The target is a diguanylate cyclase phosphodiesterase domain-containing protein from Liquorilactobacillus, possibly a single domain of it: MYRFFAQSQVNTRTRSLIGYEMLIREGNDQGWQLPQSFAAIPLAEQISLIKRAGSELALKVESISFNLNQKQFMNDQMAEALCQAQQQIYPITLVVELTEDQTAGTISQQALKRRAMTYLHYGMELSIDDVSTGENTYEKIKFLLPIASEIKVPLQNFRQEHREAEIPGQLIFWRQKARKQNLRLIVEGIESPIDEELLDELALPLRQGYYYGKPHLFKLPNREI

The starting binder is a 123-residue nanobody (VHH): QLQLQESGPGLVKPSETLSLTCTVSGGSVGTYKFRWGWIRQPPGKGLEWIGDILANINTRYNPSLENRVTISVDTSKNQFSLKLSSVTAADTAVYYCARFALWSRLDLEGAVRGQGTLVTVSS

The two are predicted to dock like this:
């Protein structure tokens, strides 16, 4: 059984909810967990989840986001189904979060840009997820920045790698890139008032993290069966 | 410096088509970074989003107006336009052309707007 968990994305300057990141979870008799295989999840079930979320959230948020790796991003059947789902959930914007791919050079930059333009033609937006290193990560993704809407900086990755000292410098670096390219910069993994103070100092109002809410089971109150 | 300038007739007869053009300088209507569109403010009322366009590839319209509204872009002139058909006195308003950031498309106060032009629907 597959359901969405949702994690809120907030604008702290306007004190508003921007949207949700939708996270697929697998349910069993022990509760909810990460899917054993994301590749094994039926396409039709993923699309059904997206359509139901969009219907419930209509006029409540601007966007919902959904994670794709490069293989899924380039899959023709996935792309067709997502574009059709976007038309059905309008005015909610479906944001594709493209995860940084460890298989560098497998898919041409031209092919990735062409697929991204297809998503844009149907009213979707592109987010580049998991930016965690400075110029090297920038060099890998800079070709997409002219057509992307968003980048995400994950503070939790720096903590897991014991690189907390790098956080201010990395936020300044990506803030500059986001400003130059007119991108949303969402900071993830905000867990404490100390994180919030730093982001306030840097004027980074778009945020996601346990401080604002943990991922929770996305319920359909009047339609939950 | 980004500048948006509305142009078009200030008086439109009932049942006719309201037509406005926005000329953009200091930016490009062909960019994928912003949506270009129209807001109106009827007398004594708040701002109402009419619709917007992303480059020449995707349009969005206020559902209450979508059967009467057309927004288009001319990238060669760096302009975008509004046509609102079958107007009535209820369509009398100050019309603004605007640039919306993708991330704040529902934030009408945060849009970069032109000076505005009063359009009166009257016999």
């Amino acid at each position: 059984m597959y359901r969405f968990f949702a994690q809120s994305q907030v604008n702290t300057r306007t004190r508003s909810l921007i949207g949700y990141e939708m996270l697929i979870r697998e349910g069993n008799d022990q509760g909810w967990q990460l899917p054993q295989s994301f590749a094994a999840i039926p396409l039709a079930e993923q699309i059904s989840l997206i359509k139901r979320a969009g219907s419930e959230l209509a006029l409540k948020v601007e966007s919902i986001s959904f994670n794709l790796n490069q293989k899924q991003f380039m899959n023709d059947q996935m792309a067709e189904a997502l574009c059709q789902a976007q038309q059905q959930i309008y005015p909610i914007t479906l944001v594709v979060e493209l995860t940084e791919d460890q298989t560098a050079g497998t898919i041409s930059q031209q092919a990735l840009k062409r697929r991204a333009m297809t998503y844009l033609h149907y009213g979707m937006e592109l987010s580049i997820d998991d930016v965690s290193t400075g110029e090297n990560t920038y060099e890998k993704i800079k070709f997409l920045l002219p057509i992307a809407s968003e980048i995400k900086v994950p503070l939790q990755n720096f903590r897991q790698e014991h690189r907390e000292a790098e956080i201010p410098g990395q936020l300044i670096f990506w803030r500059q890139k986001a400003r130059k390219q007119n991108l949303r910069l969402i900071v993830e993994g905000i867990e404490s008032p100390i994180d919030e103070e730093l982001l306030d100092e840097l004027a980074l109002p778009l945020r996601q993290g346990y401080y604002y809410g943990k991922p929770h089971l996305f319920k359909l109150p009047n339609r939950e069966i | 410096q980004l500048q948006l300038q509305e142009s078009g007739p200030g008086l439109v007869k009932p049942s006719e088509t309201l037509s406005l053009t926005c000329t953009v300088s200091g930016g490009s209507v062909g960019t994928y970074k912003f949506r270009w569109g129209w807001i109106r403010q009827p007398p004594g009322k708040g701002l109402e989003w009419i619709g917007d366009i992303l480059a020449n590839i995707n349009t969005r319209y206020n559902p209450s107006l979508e059967n009467r509204v057309t927004i288009s872009v001319d990238t060669s002139k760096n302009q975008f336009s509004l046509k609102l058909s079958s107007v009535t006195a209820a369509d009398t308003a100050v019309y603004y052309c605007a640039r919306f950031a993708l991330w704040s498309r529902l934030d009408l106060e945060g849009a970069v707007r032109g000076q505005g032009t009063l359009v009166t629907v009257s016999s």

All structures and effects on binding described here are inferred by computation, and none is measured. Residues are numbered sequentially along each chain, without an antibody numbering scheme.

The site spans helices, strands and loops. In the binder's CDR1, Tyr32 rests on target Met117 and Ile147, while Lys33 hydrogen-bonds to the backbone of target Leu145, Ala148 and Gln181. CDR2 lies against target Leu120, His121, Gly123 and Tyr90, and CDR3 reaches target Glu62, Ser149 and Arg184. Each candidate is made from, and compared with, the best design so far, called the incumbent. All replacements are in the binder.

The first candidate combines p.Ile57Val and p.Asn58Ser in CDR2, where Ile57 sits against target Leu120 and His121, and Asn58 against target Gly123. The pair is predicted to destabilize the complex greatly. No reliable binding geometry emerges, so the new contacts are unknown. Valine may be too short to cover the helix surface, but the two replacements cannot be judged separately.

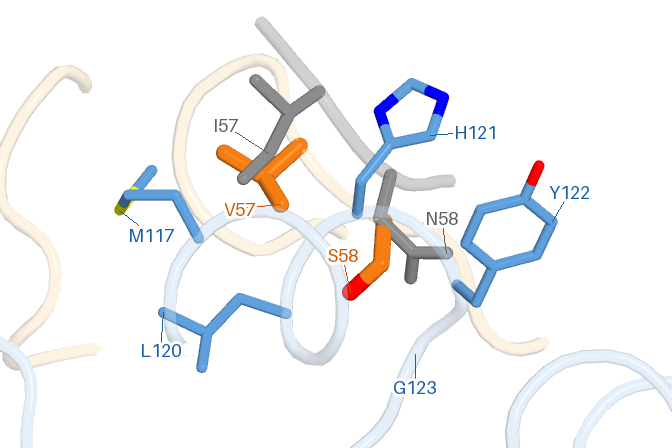
Replacements p.Ile57Val and p.Asn58Ser near target Leu120, His121 and Gly123, with old side chains gray, new ones orange and target residues blue. Each close-up shows one of several predicted models, with close polar atoms joined by dashes; the text goes by what most predictions agree on, which may be fewer bonds.

Candidate 2 carries p.Arg60Tyr in CDR2 and p.Arg105Lys in CDR3. These arginines touch target Tyr90 and Glu62, respectively. The result is a large predicted loss, and the binder cannot be placed with confidence. Both replacements remove a flat guanidinium group, though the contacts do not reveal which removal matters.

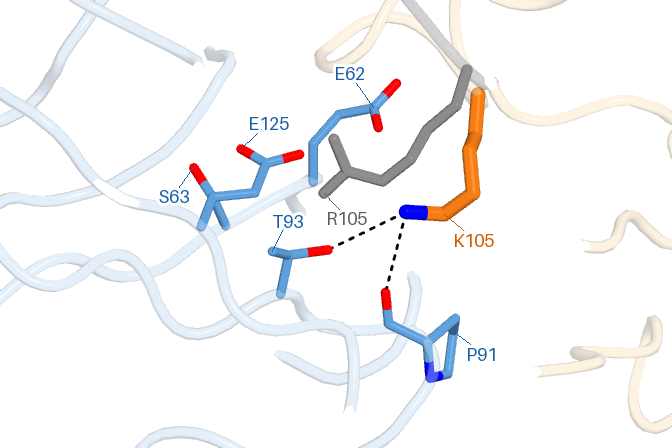
Replacement p.Arg105Lys with target Glu62, Pro91, Thr93 and Glu125.

In candidate 3, p.Leu54Met alters a CDR2 residue that grazes target Leu120, and p.Leu106Ile a CDR3 residue lying against target Glu62. The calculation strongly disfavors the combination and gives no dependable structure. Both positions stay hydrophobic, so side-chain shape or flexibility is a possible cause.

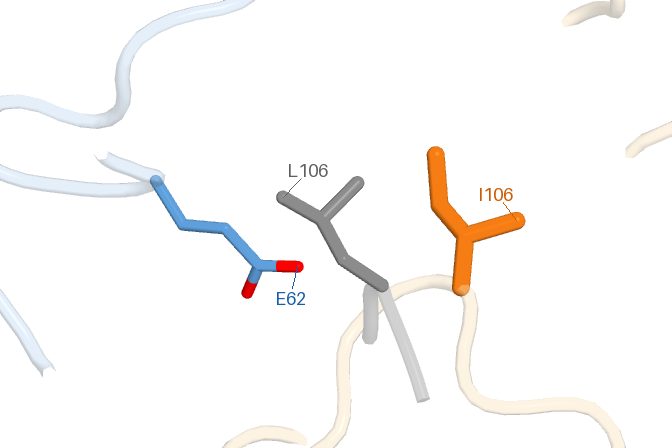
Replacement p.Leu106Ile beside target Glu62.

Candidate 4 brings together p.Ile57Asn, p.Tyr61Leu and p.Leu102Gln. In the incumbent, Ile57 covers target Leu120 and His121, the Tyr61 backbone hydrogen-bonds to target Tyr90, and Leu102 meets target Ser149. A large loss is predicted, with the binding orientation unresolved. A polar amide plausibly suits target Leu120 less well than isoleucine does, although any of the three replacements could contribute.

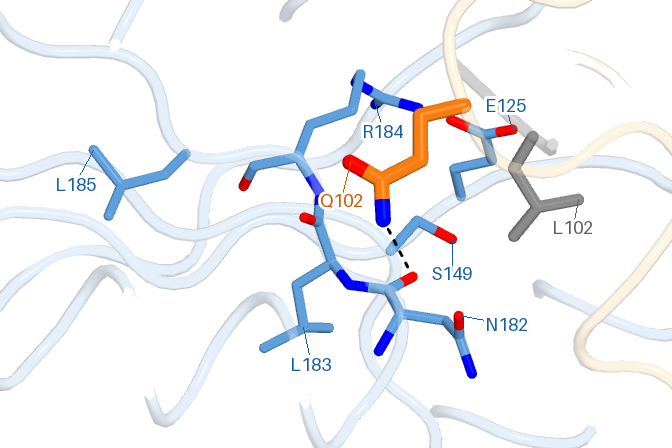
Replacement p.Leu102Gln with target Ser149, Asn182 and Arg184.

Candidate 5 pairs p.Asn58Ser with p.Leu106Arg, at positions touching target Gly123 and Glu62, respectively. It is strongly disfavored by the calculation. Arginine could in principle pair with the glutamate, but there is no trustworthy model to show such a bond or to explain the loss.

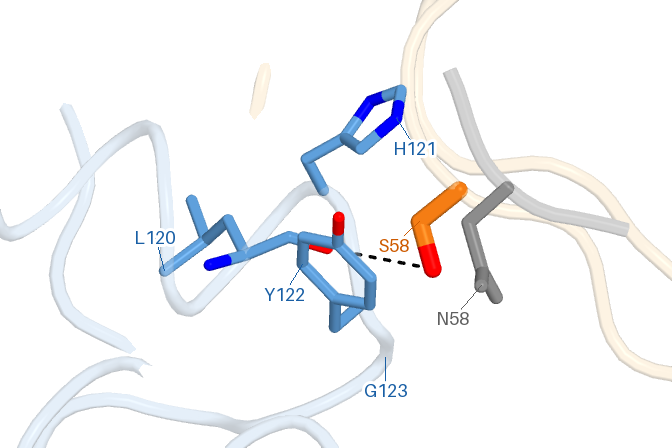
Replacement p.Asn58Ser near target His121, Tyr122 and Gly123.

Candidate 6 contains p.Lys33Phe, p.Phe34Asn and p.Tyr61Phe. Binder Lys33 bonds to the target backbone and leans on Pro146, Gln181 and Asn182. Binder Phe34 also touches that asparagine, and Tyr61 makes its backbone bond to target Tyr90. The set is predicted to destabilize the complex severely, leaving its geometry uncertain. One likely contributor is that phenylalanine cannot donate the hydrogen bonds that lysine's ammonium group offers to backbone carbonyls.

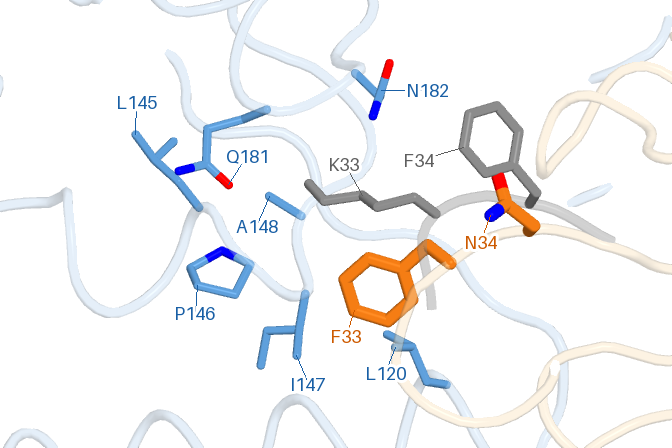
Replacements p.Lys33Phe and p.Phe34Asn, overlaid on the earlier pose, with target Leu145, Ala148, Gln181 and Asn182.

Candidate 7 changes CDR1 through p.Tyr32Leu and p.Lys33Gln, exchanging the ring that lies on target Met117 and Ile147 and the lysine that bonds to the target backbone. The outcome is a predicted loss, so the starting design remains the incumbent. New contacts cannot be assigned reliably. Leucine lacks the broad aromatic face, and glutamine lacks lysine's charge and reach; either difference may matter.

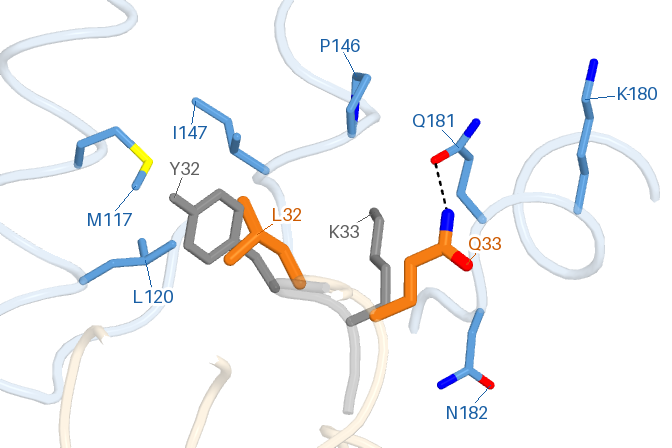
Replacements p.Tyr32Leu and p.Lys33Gln with target Met117, Pro146, Ile147 and Gln181.

Candidate 8 has only p.Ala101Gly, at a CDR3 position with no persistent target contact. It is predicted to stabilize the complex and becomes the incumbent. Gly101 makes no lasting contact either, but binder Trp103 now reaches target Leu206, while binder Leu102 leaves target Ser149. The effect appears indirect: glycine permits more backbone conformations and may let the loop settle differently.

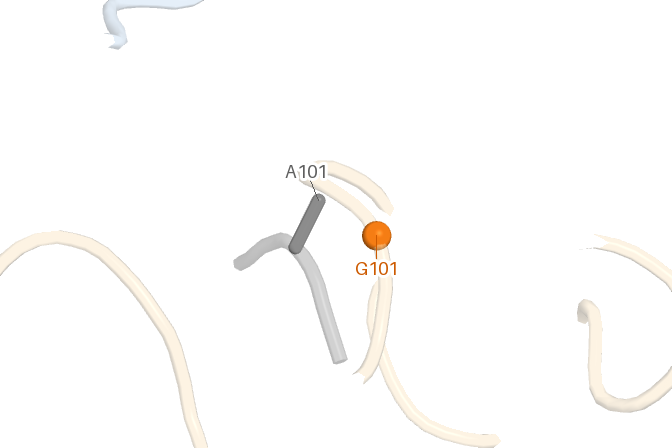
Replacement p.Ala101Gly, with no target residue near enough to be drawn.

On this Gly101 background, candidate 9 adds p.Ile57Met and p.Leu106Asn. The isoleucine contacts target Leu120 and His121, and the leucine now touches target Val61 as well as Glu62. The predicted loss is large, and no credible binding arrangement results. A more flexible side chain at 57, or less hydrophobic surface at 106, could be responsible.

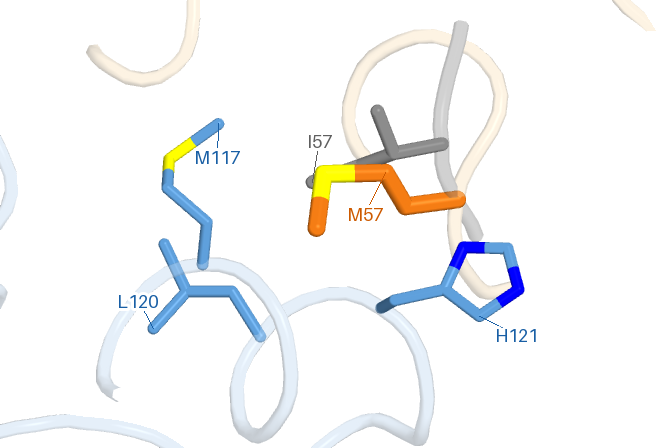
Replacement p.Ile57Met with target Met117, Leu120 and His121.

Candidate 10 combines p.Asn56Asp and p.Asn58Ser in CDR2 with p.Trp103Arg in CDR3. In the incumbent, Asn56 has no consistent partner, Asn58 hydrogen-bonds to the backbone of target His121, and Trp103 lies against target Ile18, Arg184 and Leu206. The candidate is favored by the calculation, and all three replacements carry forward.

The binder shifts, and its Arg103 forms salt bridges with target Glu62 and Glu125 and rests on target Thr93, although the like charge of target Arg184 is close. In CDR2, Asp56 brushes target Met117, Ile57 gains contact with that methionine, and Ser58 sits against target His121. Binder Arg60 loses target Tyr90 and Thr93, and binder Lys33 no longer packs against target Gln181. Pairing with the two glutamates is a plausible source of the gain, but this candidate does not isolate it. Since p.Asn58Ser also appears in two disfavored candidates, its own effect is unclear.

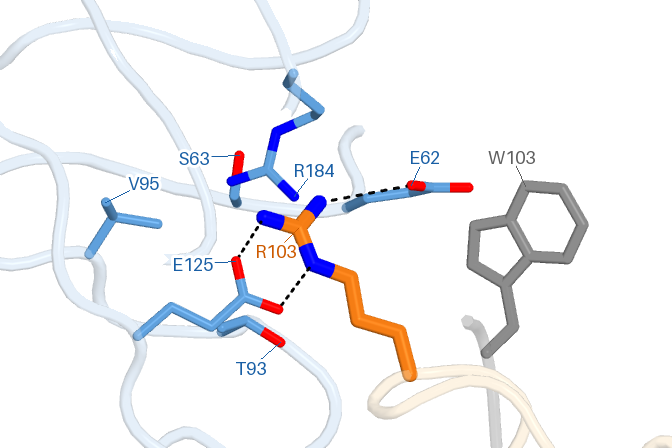
Replacement p.Trp103Arg, with the old binder overlaid on the new pose, among target Glu62, Thr93, Glu125 and Arg184.

Candidate 11 makes the single replacement p.Lys33Pro. The lysine still bonds to the backbone of target Leu145, Ala148 and Gln181, and touches target Pro146 and Asn182. Proline is predicted to destabilize the complex greatly, and the binder's placement becomes uncertain. The likely reason is that proline cannot donate those bonds, and its ring may also distort CDR1.

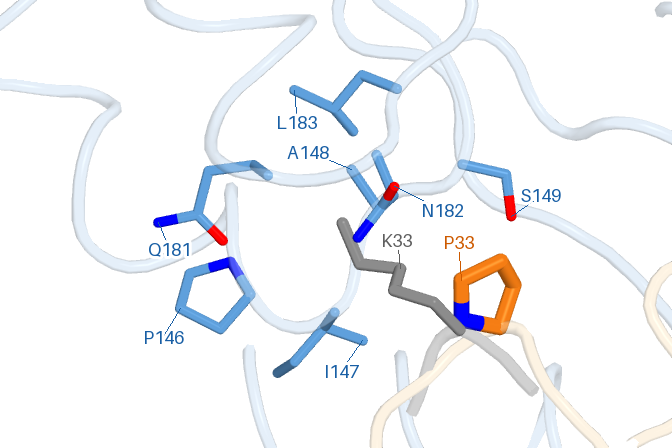
Replacement p.Lys33Pro, overlaid on the earlier pose, with target Pro146, Ala148, Gln181 and Asn182.

Candidate 12 joins p.Asp56Glu to p.Ser104Gly. The aspartate only skims target Met117, and the CDR3 serine has no stable target contact. A predicted gain makes this the new incumbent. Neither new residue engages the target more than before, but binder Arg103 adds a hydrogen bond to target Thr93, and binder Leu106 gains target Pro91. Another glycine may help CDR3 seat these side chains, though a contribution from Glu56 cannot be excluded.

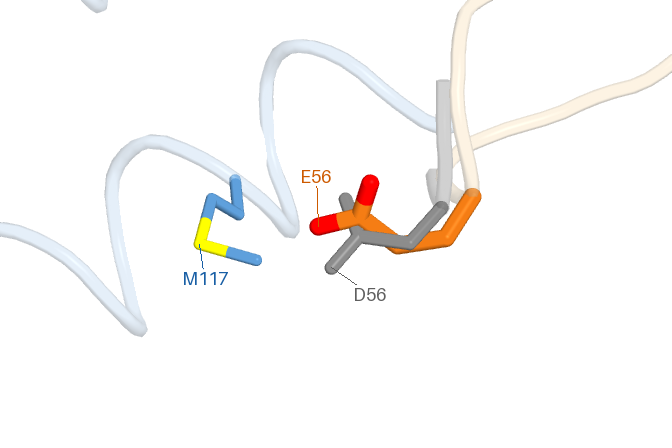
Replacement p.Asp56Glu beside target Met117.

Candidate 13 carries p.Arg103Gln and p.Leu106Met. The arginine bridges target Glu62 and Glu125 and bonds to target Thr93, while the leucine rests on target Tyr90 and Pro91. The calculation strongly disfavors the pair. The binder moves, with Gln103 hydrogen-bonding to target Asn11, Thr14 and Ser16, and Met106 lying on target Lys60, Val61 and Glu62. Despite some new contacts elsewhere, CDR2 gives up interactions with target Met117 and His121. The neutral hydrogen bonds seem not to compensate for the lost salt bridges and CDR2 contacts.

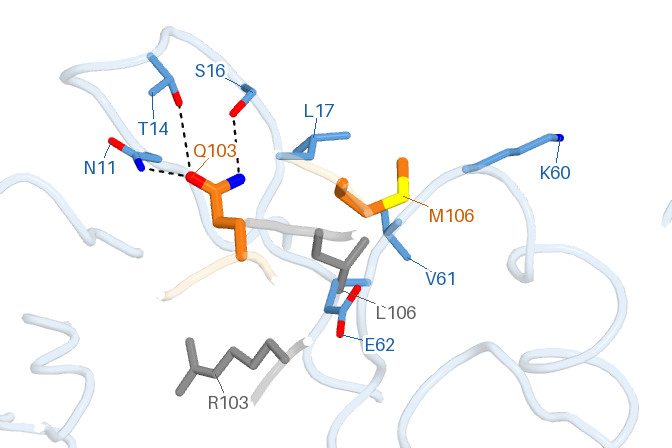
Replacements p.Arg103Gln and p.Leu106Met, with the old binder overlaid on the new pose, near target Asn11, Thr14, Ser16 and Glu62.

Candidate 14 introduces p.Lys33Arg and p.Ile57Leu. The lysine holds its target backbone partners, and the isoleucine covers target Met117, Leu120 and His121. The result is a large predicted loss. Binder Arg33 keeps the backbone bonds and adds one to target Pro146. Binder Leu57 keeps a backbone bond to target His121 but packs only against target Leu120, and binder Leu54 and Ser58 lose their contacts. Poorer CDR2 packing may outweigh the extra bond, or the bulkier arginine may itself disturb the fit.

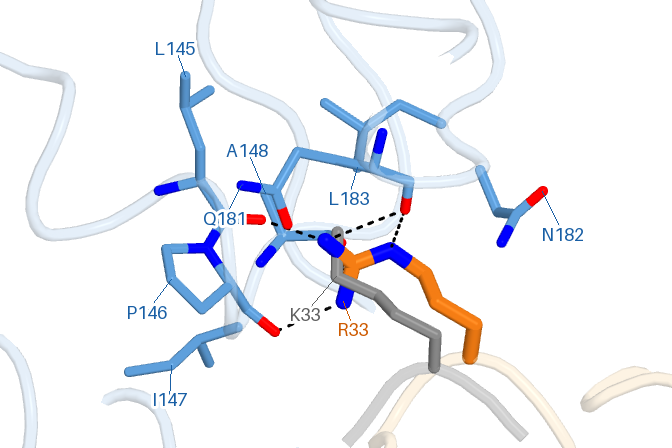
Replacement p.Lys33Arg with target Leu145, Pro146, Ala148 and Gln181.

In candidate 15, p.Arg103Asn and p.Leu106Met replace the arginine paired with target Glu62 and Glu125 and the leucine on target Tyr90 and Pro91. They are predicted to destabilize the complex severely. In a shifted pose, Asn103 bonds to target Ser16, Met106 lies along target Leu59 to Glu62, and binder Ile57 leaves target Met117. Binder Arg60 now pairs with target Glu62, apparently without making up the difference. Both amides at 103 come with Met106, so the loss cannot be assigned to charge alone.

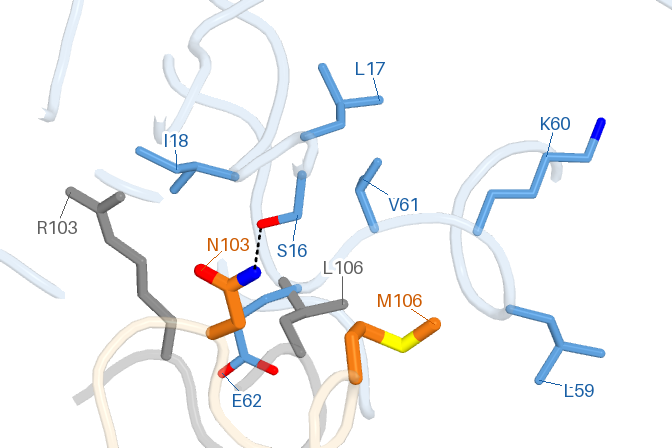
Replacements p.Arg103Asn and p.Leu106Met, with the old binder overlaid on the new pose, near target Ser16, Leu59, Val61 and Glu62.

Candidate 16 makes p.Tyr32Ser alone, where the incumbent's tyrosine lies against target Ile147. It is strongly disfavored by the calculation. Serine still touches that isoleucine and adds a hydrogen bond to the backbone of target Pro146. However, binder Leu54, Arg103 and Leu106 respectively lose their packing on target Leu120, hydrogen bond to Thr93 and packing on Pro91. The ring's bulk may therefore help position the whole interface.

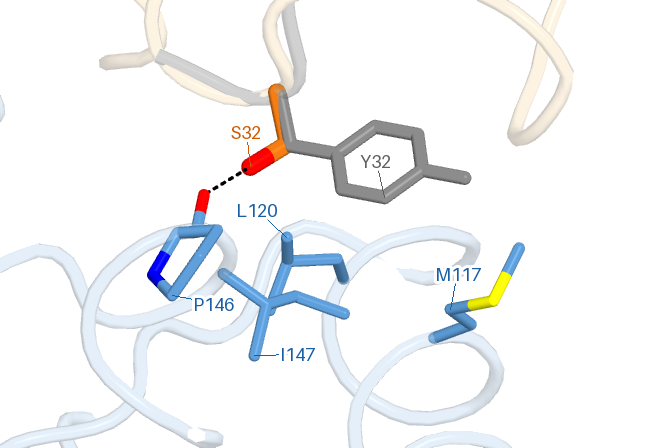
Replacement p.Tyr32Ser with target Met117, Leu120, Pro146 and Ile147.

The best design overall is candidate 12: QLQLQESGPGLVKPSETLSLTCTVSGGSVGTYKFRWGWIRQPPGKGLEWIGDILAEISTRYNPSLENRVTISVDTSKNQFSLKLSSVTAADTAVYYCARFGLRGRLDLEGAVRGQGTLVTVSS

It differs from the start by p.Asn56Glu, p.Asn58Ser, p.Ala101Gly, p.Trp103Arg and p.Ser104Gly. Together these give a large predicted gain, with an interface modelled at moderate confidence.

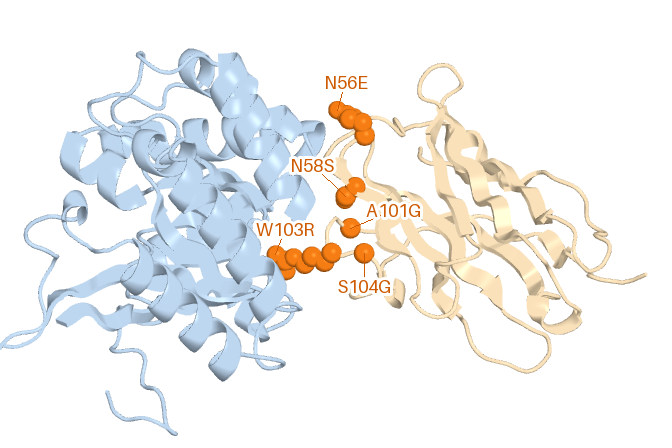
The whole final complex, with the target pale blue, the binder pale orange and side chains that differ from the start as orange spheres.

Against this target, the predictions favor a binder that engages through all three loops. In CDR1, they favor a bulky tyrosine at 32 against target Ile147 and lysine at 33 to bond with backbone carbonyls, with Phe34 retained on target Asn182. In CDR2, they favor isoleucine at 57 across target Met117, Leu120 and His121, flanked by binder Leu54 and Ser58. In CDR3, they favor arginine at 103 between target Glu62 and Glu125, leucine at 106 on target Tyr90 and Pro91, and glycines at 101 and 104, which probably let the loop adjust.

The predictions disfavor serine at 32, proline at 33, and combinations that put a neutral amide at 103 or replace Ile57 or Leu106, even with a similar hydrophobic residue. Only positions 32, 33 and 101 are tested singly, so the other preferences are less certain. An added hydrogen bond is not enough for a predicted gain when contacts are lost elsewhere in the site.